# Mutating a minibinder against a Flavobacterium DMP19 family protein

The target, a DMP19 family protein from Flavobacterium or possibly one domain of it: MKTEKERIEKIKRHKKTLPYIKKEELLNYNDNTWDLFFLLLSNYYEIMDIETEDDFTDSQRTLIAYNIMYGEITTGGFLELIKNGYGSYIFESIFSETLKKWGATEMAVHINKAKEIYFQNKTELEIVRTCEDLFDMYQQYPEFNVLDNEFFKIMNSESDKIKQYIQQHINEFAIVA

The starting binder, 65 residues long: MKTWEEHRKKFREKAKEYIEEALEEYAKDYSPEEREEIRKEAKKAAKRAENMFMLKYLVKKIINK

Here is the predicted structure of the unmutated complex.
């Protein structure tokens, strides 16, 4: 019984997290990658709270996680992401596997490289992030500079691959009316 | 991940500061009425954003319209 009743309730909750977007509105945003992402994410964040976070689908959560990772890395690199407590959220989930299934294969491989280094140093990283500034963290873990530089090389092309997946599977992300 | 309440409180505080900084830096040449309209639109965007990357993107789109 986890249970036909529980399955039905989960499906019901997921229908509540898919925003209704007019076809005309979608067409206005569809050409630019981050315009499309933020059209979707704005709707998700408008309804997201403690009670609804778990109601989002794996597809919705993957796009949310991508926005978080992209924002942290473009602000201060992988160590910014770790410093702000997102290490487990990005590296201990199905995030990279889902990006691979979406066709963002180079990004998935790259996240897994960062994941390996994160896990090798996790105990110390989770301590130093609470008490050291970002500059000092990069002095202690300079290998993340190389990971950051590779992210910057692939981030645009991989984001475009994610856009293509979303365009081809829009019903996983919204109800187009 | 941190509790939703802690994350949102921190983001909302940073967002208020950023909106005023962006107006000062990128909207100096706008009239006071235009700047106030930009501020209103940016505050609406902040309610639908969850991190500074998203807010900065949306605010730049608002200012550069």
């Amino acid at each position: 019984m986890k249970t036909e009743k529980e399955r039905i309730e989960k499906i019901k909750r997921h229908k509540k997290t898919l925003p209704y977007i007019k076809k005309e509105e979608l067409l206005n945003y569809n050409d630019n990658t981050w315009d499309l992402f933020f059209l979707l994410l704005s709707n998700y964040y408008e309804i997201m709270d403690i009670e609804t976070e778990d109601d989002f689908t794996d597809s919705q959560r993957t796009l949310i996680a991508y926005n978080i990772m992209y924002g942290e890395i473009t602000t201060g690199g992988f160590l910014e992401l770790i410093k702000n407590g997102y290490g487990s959220y990005i590296f201990e989930s199905i995030f990279s596997e889902t990006l691979k299934k979406w066709g963002a294969t180079e990004m998935a491989v790259h996240i897994n490289k960062a994941k390996e280094i994160y896990f090798q140093n996790k105990t110390e990283l989770e301590i130093v992030r609470t008490c050291e500034d970002l500059f000092d963290m990069y002095q202690q873990y300079p290998e993340f500079n190389v990971l950051d530089n590779e992210f910057f090389k692939i981030m645009n092309s991989e984001s475009d691959k994610i856009k293509q997946y979303i365009q081809q599977h829009i019903n996983e992300f919204a109800i187009v009316a | 991940m941190k509790t939703w309440e802690e994350h949102r409180k921190k983001f909302r505080e940073k967002a208020k500061e950023y909106i005023e900084e962006a107006l000062e830096e990128y909207a100096k040449d706008y009239s006071p009425e235009e700047r106030e309209e930009i501020r209103k639109e940016a505050k609406k965007a902040a309610k639908r954003a969850e991190n500074m990357f998203m807010l900065k993107y949306l605010v730049k789109k608002i200012i550069n319209k």

The site is mostly helical. It includes the target's aromatic W34, F38, Y45 and Y70, its acidic D35 and E46, a loop carrying M48, D49 and I50, and the tyrosines Y86 and Y89. The binder meets it with its N-terminus and first helix, the end of its second helix, the following loop and its third helix.

Every structure and outcome here is a computed prediction, and none comes from an experiment. Mutations are always in the binder, and each design is compared with the baseline, the best design so far.

## The N-terminal end and the third helix

Does W4V push the binder's predicted affinity up or down?

Neither, it seems. W4, in the first helix, rests against the target's M48 and D49, while the smaller valine finds no steady partner. The large ring apparently adds little in this pose. The starting design remains the baseline.

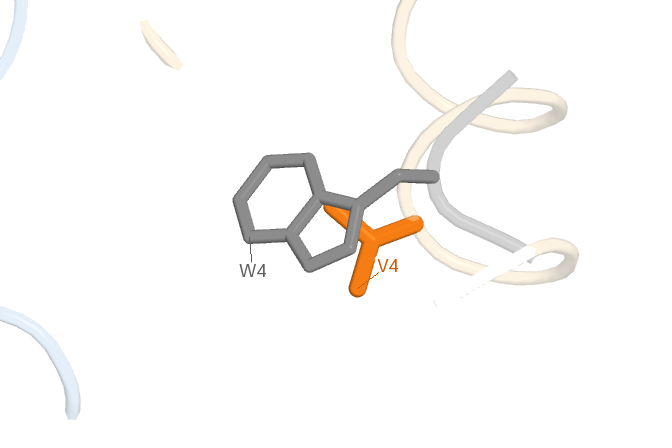
W4V, with the old binder laid onto the new pose, the old side chain gray and the new one orange; no target residue (blue in the close-ups) is near enough to be drawn. These views use one predicted model apiece and draw its polar contacts as dashes; the description keeps to bonds found in a majority of the models.

What is the verdict on M54E/Y57F?

Detrimental to predicted binding, and no reliable pose emerges. In the third helix, M54 lies against the target's F38, L41, S42 and Y45, while Y57 covers the target's W34 and F38 and hydrogen-bonds to its N32 and D35. Glutamate brings charge to a largely nonpolar patch, and phenylalanine lacks the bonding hydroxyl. Either could be responsible.

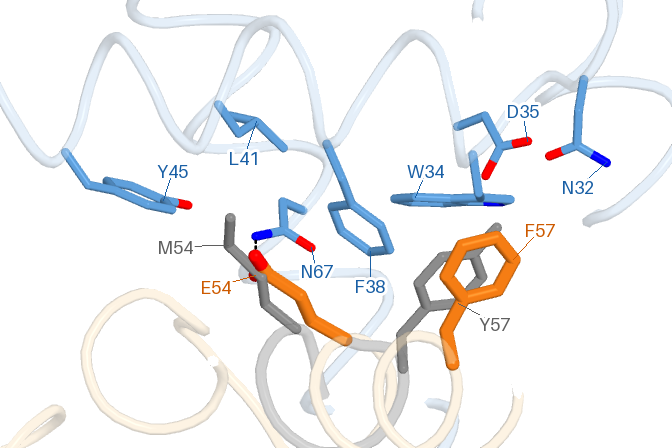
M54E/Y57F near the target's N32, W34, D35, F38, L41 and Y45.

I can only afford variants expected to improve binding. Does M1F/W4G qualify?

It doesn't; predicted binding is flat. The binder's M1 touches the target's Y86 and Y89, whereas phenylalanine touches its R61 and Y89. Glycine gives up the contacts W4 makes with the target's M48 and D49. This end of the binder seems tolerant, though the mutations could offset each other. Neither is kept.

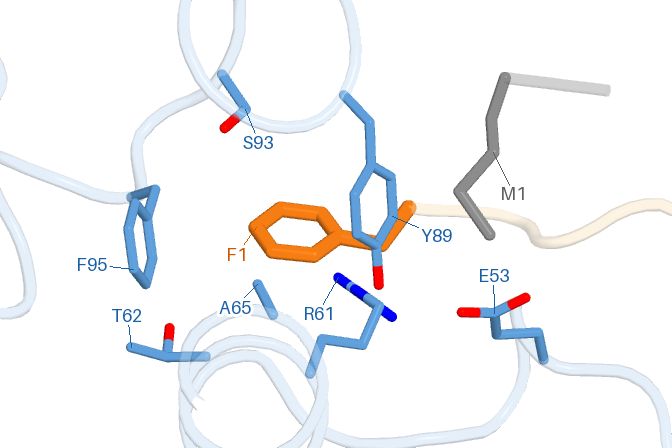
M1F near the target's E53, R61 and Y89, with the old binder laid onto the new pose.

Is my colleague right that L58K is predicted to bind more poorly than the baseline?

Yes, and the binder's placement becomes uncertain. L58, in the third helix, only grazes the target's F38, so lost contact explains little. Lysine may put an unwelcome charge beside that ring or disturb the binder's own packing.

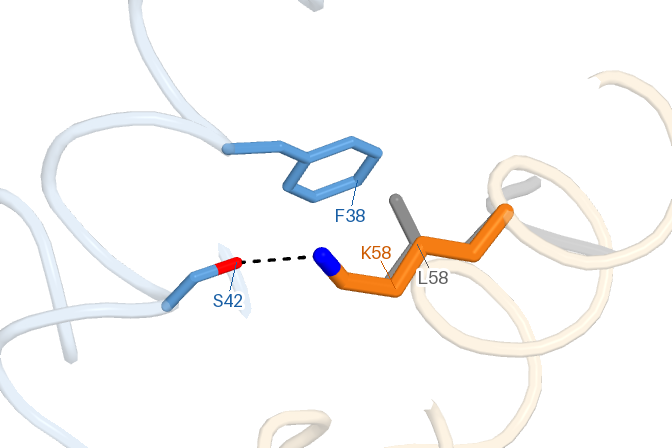
L58K beside the target's F38 and S42.

## From the second helix into the third

Which way does A49S/F53P move the modelled affinity?

Down, with no dependable pose. The binder's loop residue A49 just brushes the target's Y45, but its F53, in the third helix, sits against the target's W34, F38, Y70 and G71. Proline removes that ring and constrains the backbone. It is the likelier cause, although the more polar serine cannot be cleared.

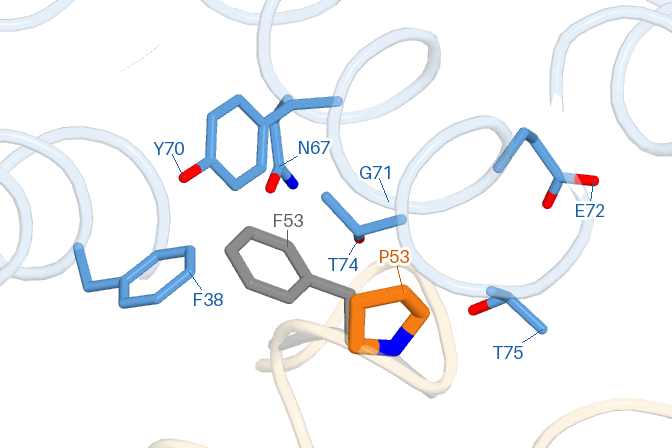
F53P near the target's F38, N67, Y70 and G71, with the variant laid onto the baseline's pose.

And the verdict on M54R/Y57F?

Detrimental, by prediction, and the complex is poorly defined. Arginine replaces the methionine lying on the target's F38, L41, S42 and Y45. Both charges have now fared badly there, which would suit a nonpolar patch. Each time, however, the binder also loses the Y57 hydroxyl facing the target's N32 and D35, so the causes remain entangled.

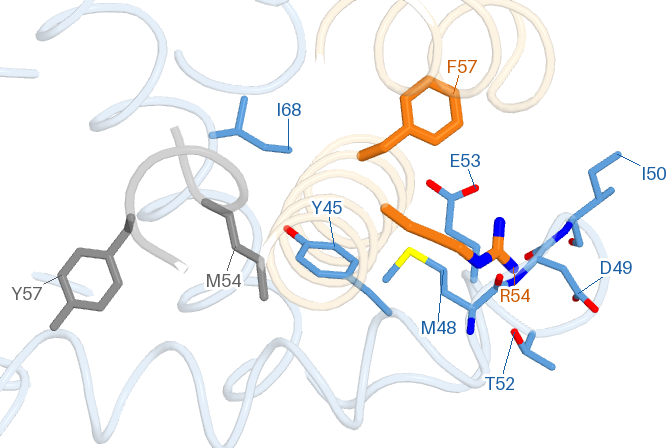
M54R/Y57F with the target's Y45, M48, D49, I50 and E53, the variant laid onto the baseline's pose.

Does R48Y earn a place in a budget reserved for better binders?

It doesn't; predicted binding falls and no clear pose remains. The binder's R48, at the end of the second helix, leans on the target's S42 and forms a salt bridge with its E46. Tyrosine offers bulk but no positive charge, so the missing bridge is a plausible cause.

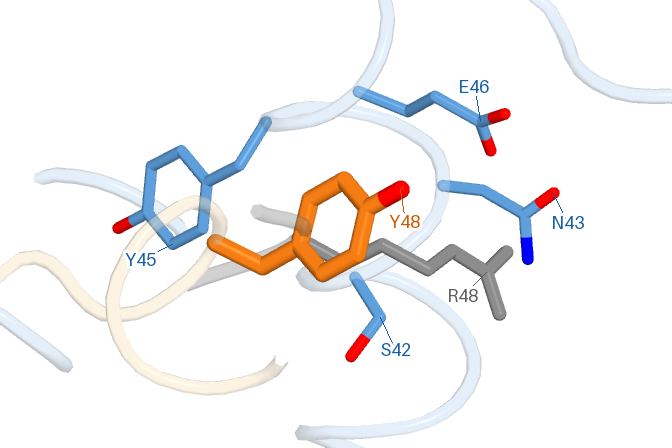
R48Y beside the target's S42, N43, Y45 and E46.

My colleague expects E5S/Y57F to weaken binding. Does the prediction agree?

It does, and it yields no trustworthy pose. E5, in the first helix, touches the target's I50, and serine is shorter and less suited to a helix. Y57F again removes the means of hydrogen-bonding to the target's N32 and D35. Its recurrence in weaker designs casts suspicion on it, but it is never tested alone.

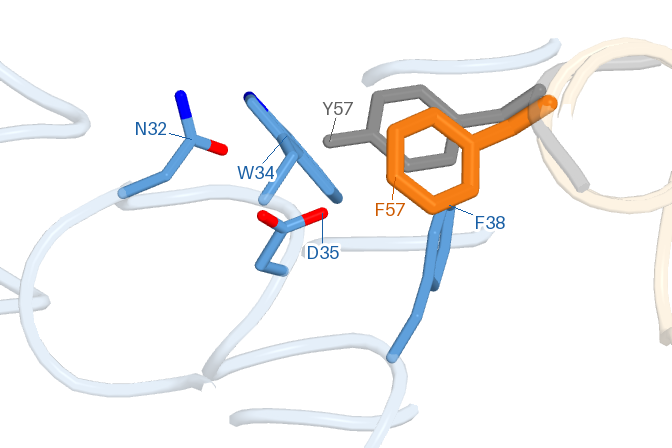
Y57F beside the target's N32, W34, D35 and F38.

Is R48A expected to raise affinity or lower it?

Lower it, leaving the pose unresolved. Alanine is too short to lie along the target's S42 and cannot pair with its E46. With both a small and a large neutral replacement losing ground, arginine's charge and reach look more important than size alone.

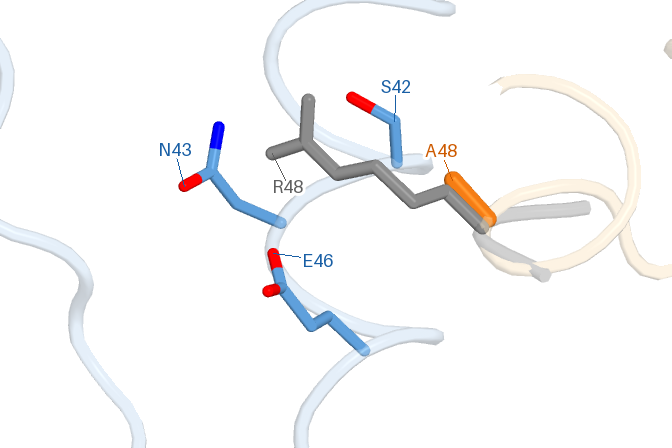
R48A beside the target's S42, N43 and E46.

## Around the target's aromatic patch

What is the verdict on F53N?

Detrimental in the model, which finds no convincing pose. A small polar amide replaces the ring that sits among the target's W34, F38, Y70 and G71. This mutation stands alone, making it the clearest sign that the patch needs a sizeable nonpolar partner.

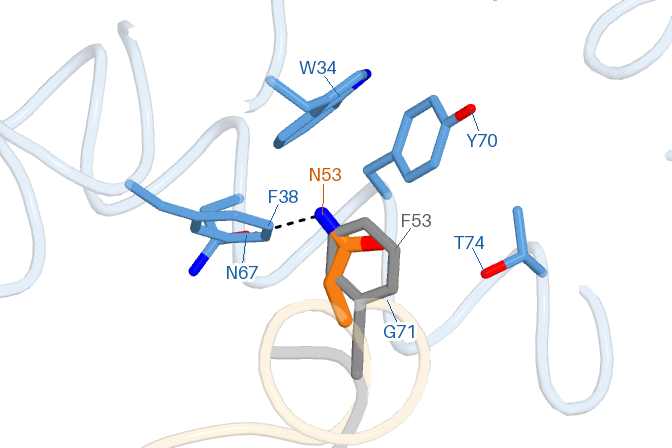
F53N among the target's W34, F38, N67, Y70 and G71.

If I pay only for improved binding, does R8H/F53Y qualify?

No; predicted binding goes down and the pose is uncertain. R8, in the first helix, hydrogen-bonds to the backbone of the target's Y45 and M48, which the shorter histidine may not reach. Tyrosine preserves the binder's ring at 53 but adds a hydroxyl that may fit poorly near the target's Y70 and G71. The effects cannot be separated.

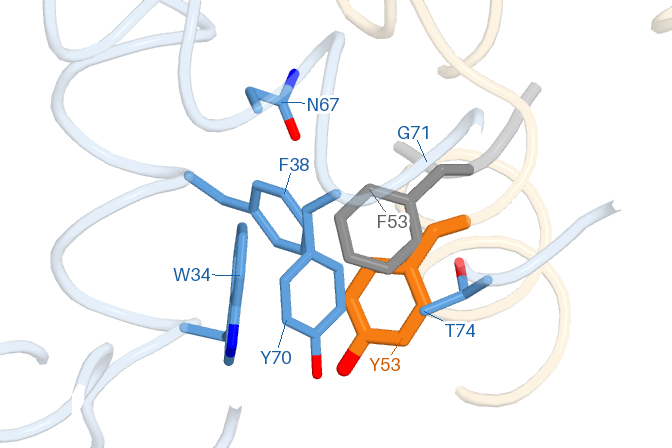
F53Y among the target's W34, F38, N67, Y70 and G71.

Is it true that E50G/F53P is expected to bind less well than the baseline?

Yes, and it settles into no reliable pose. Glycine removes the binder's loop side chain that rests on the target's Y45, while proline again takes the ring away from the target's aromatic patch. Losing F53 could account for everything, so this says little about the glycine.

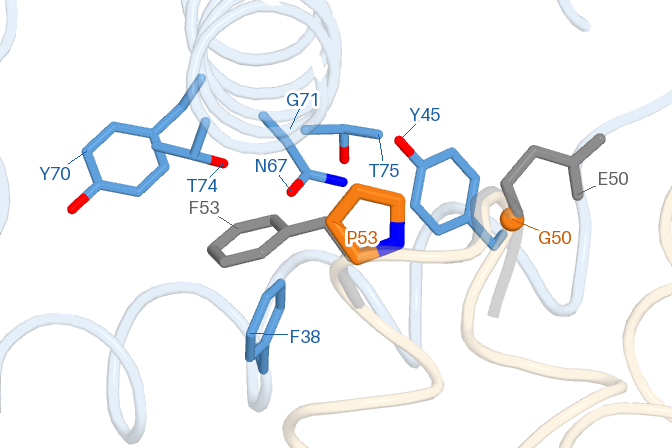
E50G/F53P near the target's F38, Y45, Y70 and G71, with the variant laid onto the baseline's pose.

Does E50T/F53N send the computed affinity up or down?

Down, with the binder's position left in doubt. Threonine shortens and neutralizes the side chain beside the target's Y45. F53N is already unfavorable alone, and the threonine evidently does not make up for it.

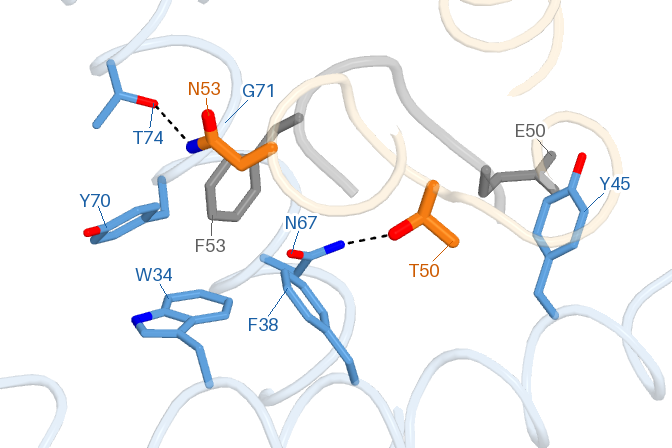
E50T/F53N near the target's W34, F38, Y45 and Y70.

How should I judge A49G/Y57E?

As detrimental to predicted binding, with no firm pose. Glycine loosens the binder's loop where alanine skims the target's Y45. Glutamate removes the ring covering the target's W34 and F38 and would put a negative charge near its D35. That looks the larger disturbance, though it is not isolated. The baseline is still the starting design.

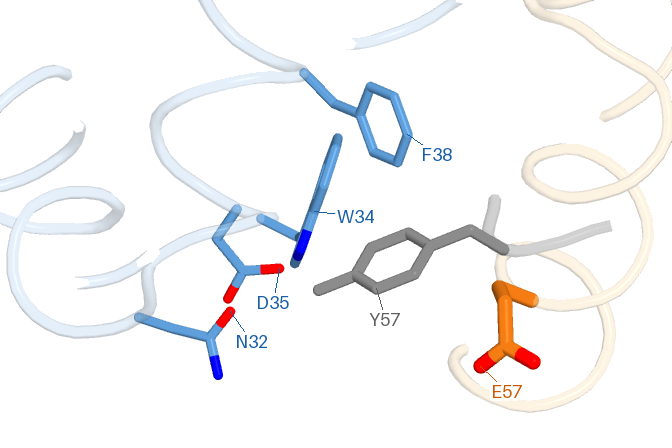
Y57E near the target's N32, W34, D35 and F38, with the variant laid onto the baseline's pose.

## The target's M48 loop and its surroundings

My budget covers only predicted improvements. Does E5I/E50G qualify?

It does; predicted binding rises greatly, and this becomes the baseline. Where the binder's E5 touches the target's I50, isoleucine lies against the target's M48. Glycine at the binder's position 50 keeps only a glancing contact with the target's Y45. Elsewhere, W4 leaves the target's D49 and reaches its Y89, R8 rests against its Y45, and R48 gains a hydrogen bond to its S42.

Isoleucine is a natural partner for methionine, glycine may relax the loop, and removing two negative charges may help against an acidic surface. Neither mutation is tested alone, so the gain belongs to the pair.

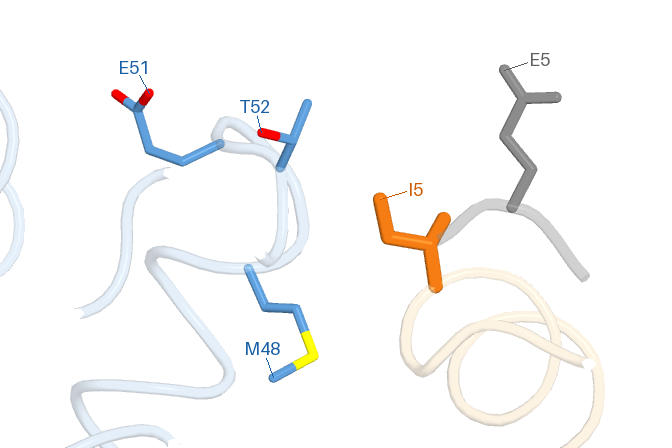
E5I near the target's M48, E51 and T52, with the old binder laid onto the new pose.

My colleague thinks R48H weakens binding relative to this baseline. Is that the prediction?

Yes. Histidine still touches the target's S42 and E46, but the hydrogen bond to the first and the salt bridge to the second are gone. It is shorter than arginine and usually neutral. As with tyrosine and alanine, the inference is that this spot needs a long, positive side chain.

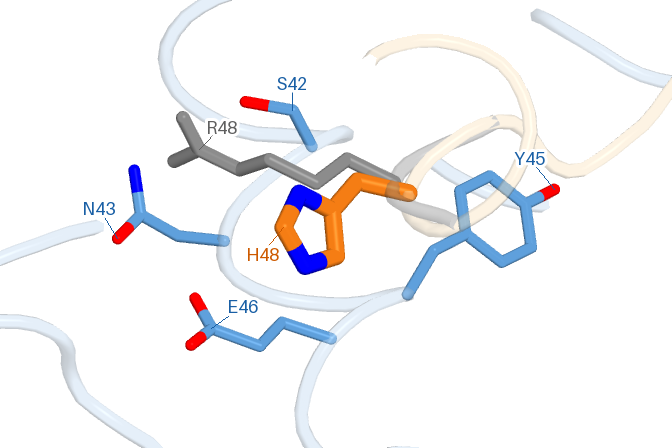
R48H beside the target's S42, N43, Y45 and E46.

On the E5I/E50G baseline, does W4V push predicted affinity up or down?

Up, by a wide margin, and it joins the baseline. Here W4 spreads across the target's M48, E53, R61, I64 and Y89, a mix of charged and nonpolar residues. Valine sits against the target's hydrophobic M48, I68 and Y89. The binder's M1 now reaches the target's M48, its I5 gains the target's I50, and its H7 hydrogen-bonds to the backbone of the target's N84, although R48 loses its bond to the target's S42.

The smaller side chain probably lets the first helix seat more closely. The same mutation makes no clear difference in the starting design, so its benefit appears to depend on the earlier pair.

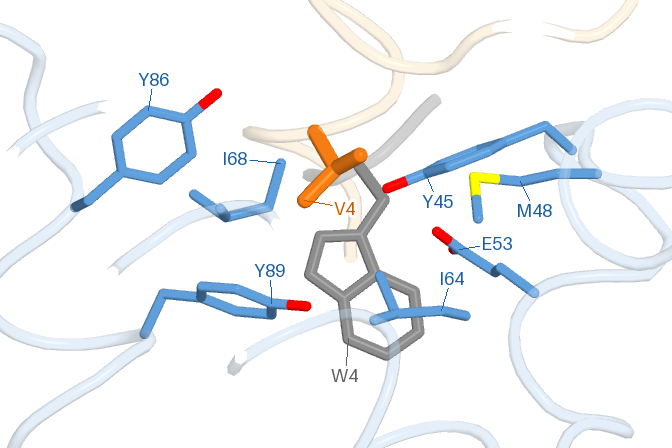
W4V among the target's Y45, M48, E53, I64, I68, Y86 and Y89.

What is the verdict on G50Q/F53M?

Strongly detrimental to predicted binding, and the pose is no longer dependable. Glutamine restores a side chain where the binder's loop skims the target's Y45, and reduces backbone freedom. Methionine is hydrophobic but offers no flat ring to the target's W34, F38 and Y70. Either or both could matter, and neither is kept.

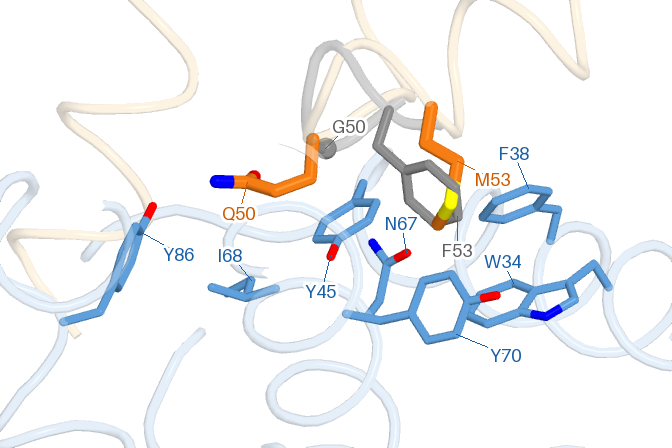
G50Q/F53M near the target's W34, F38, Y45 and Y70.

## What the target wants

The best design overall carries W4V/E5I/E50G. It has a confidently modelled interface and is predicted to bind far better than the starting design.

Its sequence: MKTVIEHRKKFREKAKEYIEEALEEYAKDYSPEEREEIRKEAKKAAKRAGNMFMLKYLVKKIINK

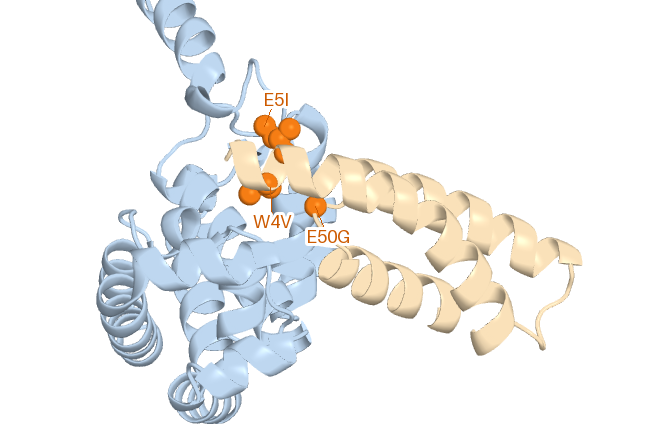
The final complex, with the target pale blue, the binder pale orange and the side chains that differ from the start as orange spheres.

The predictions favor a hydrophobic third helix against the target's aromatic patch: phenylalanine at binder position 53, methionine at 54, tyrosine at 57 and leucine at 58. The evidence is direct for 53 and 58, while 54 and 57 are only mutated alongside other positions. Y57 also hydrogen-bonds to the target's N32 and D35, and the binder's K61, never mutated, forms a salt bridge with that aspartate.

They favor arginine at binder position 48, which in the final model pairs with the target's E46 and hydrogen-bonds to its N43. They also favor branched nonpolar residues at 4 and 5 around the target's M48, together with glycine at binder position 50. The binder's H7 and R8 add hydrogen bonds to the target's backbone at N84 and Y45, respectively.

The predictions argue against replacing the binder's F53 or R48, putting charge on the hydrophobic face of the third helix, or keeping bulky tryptophan at position 4 once I5 and G50 are in place.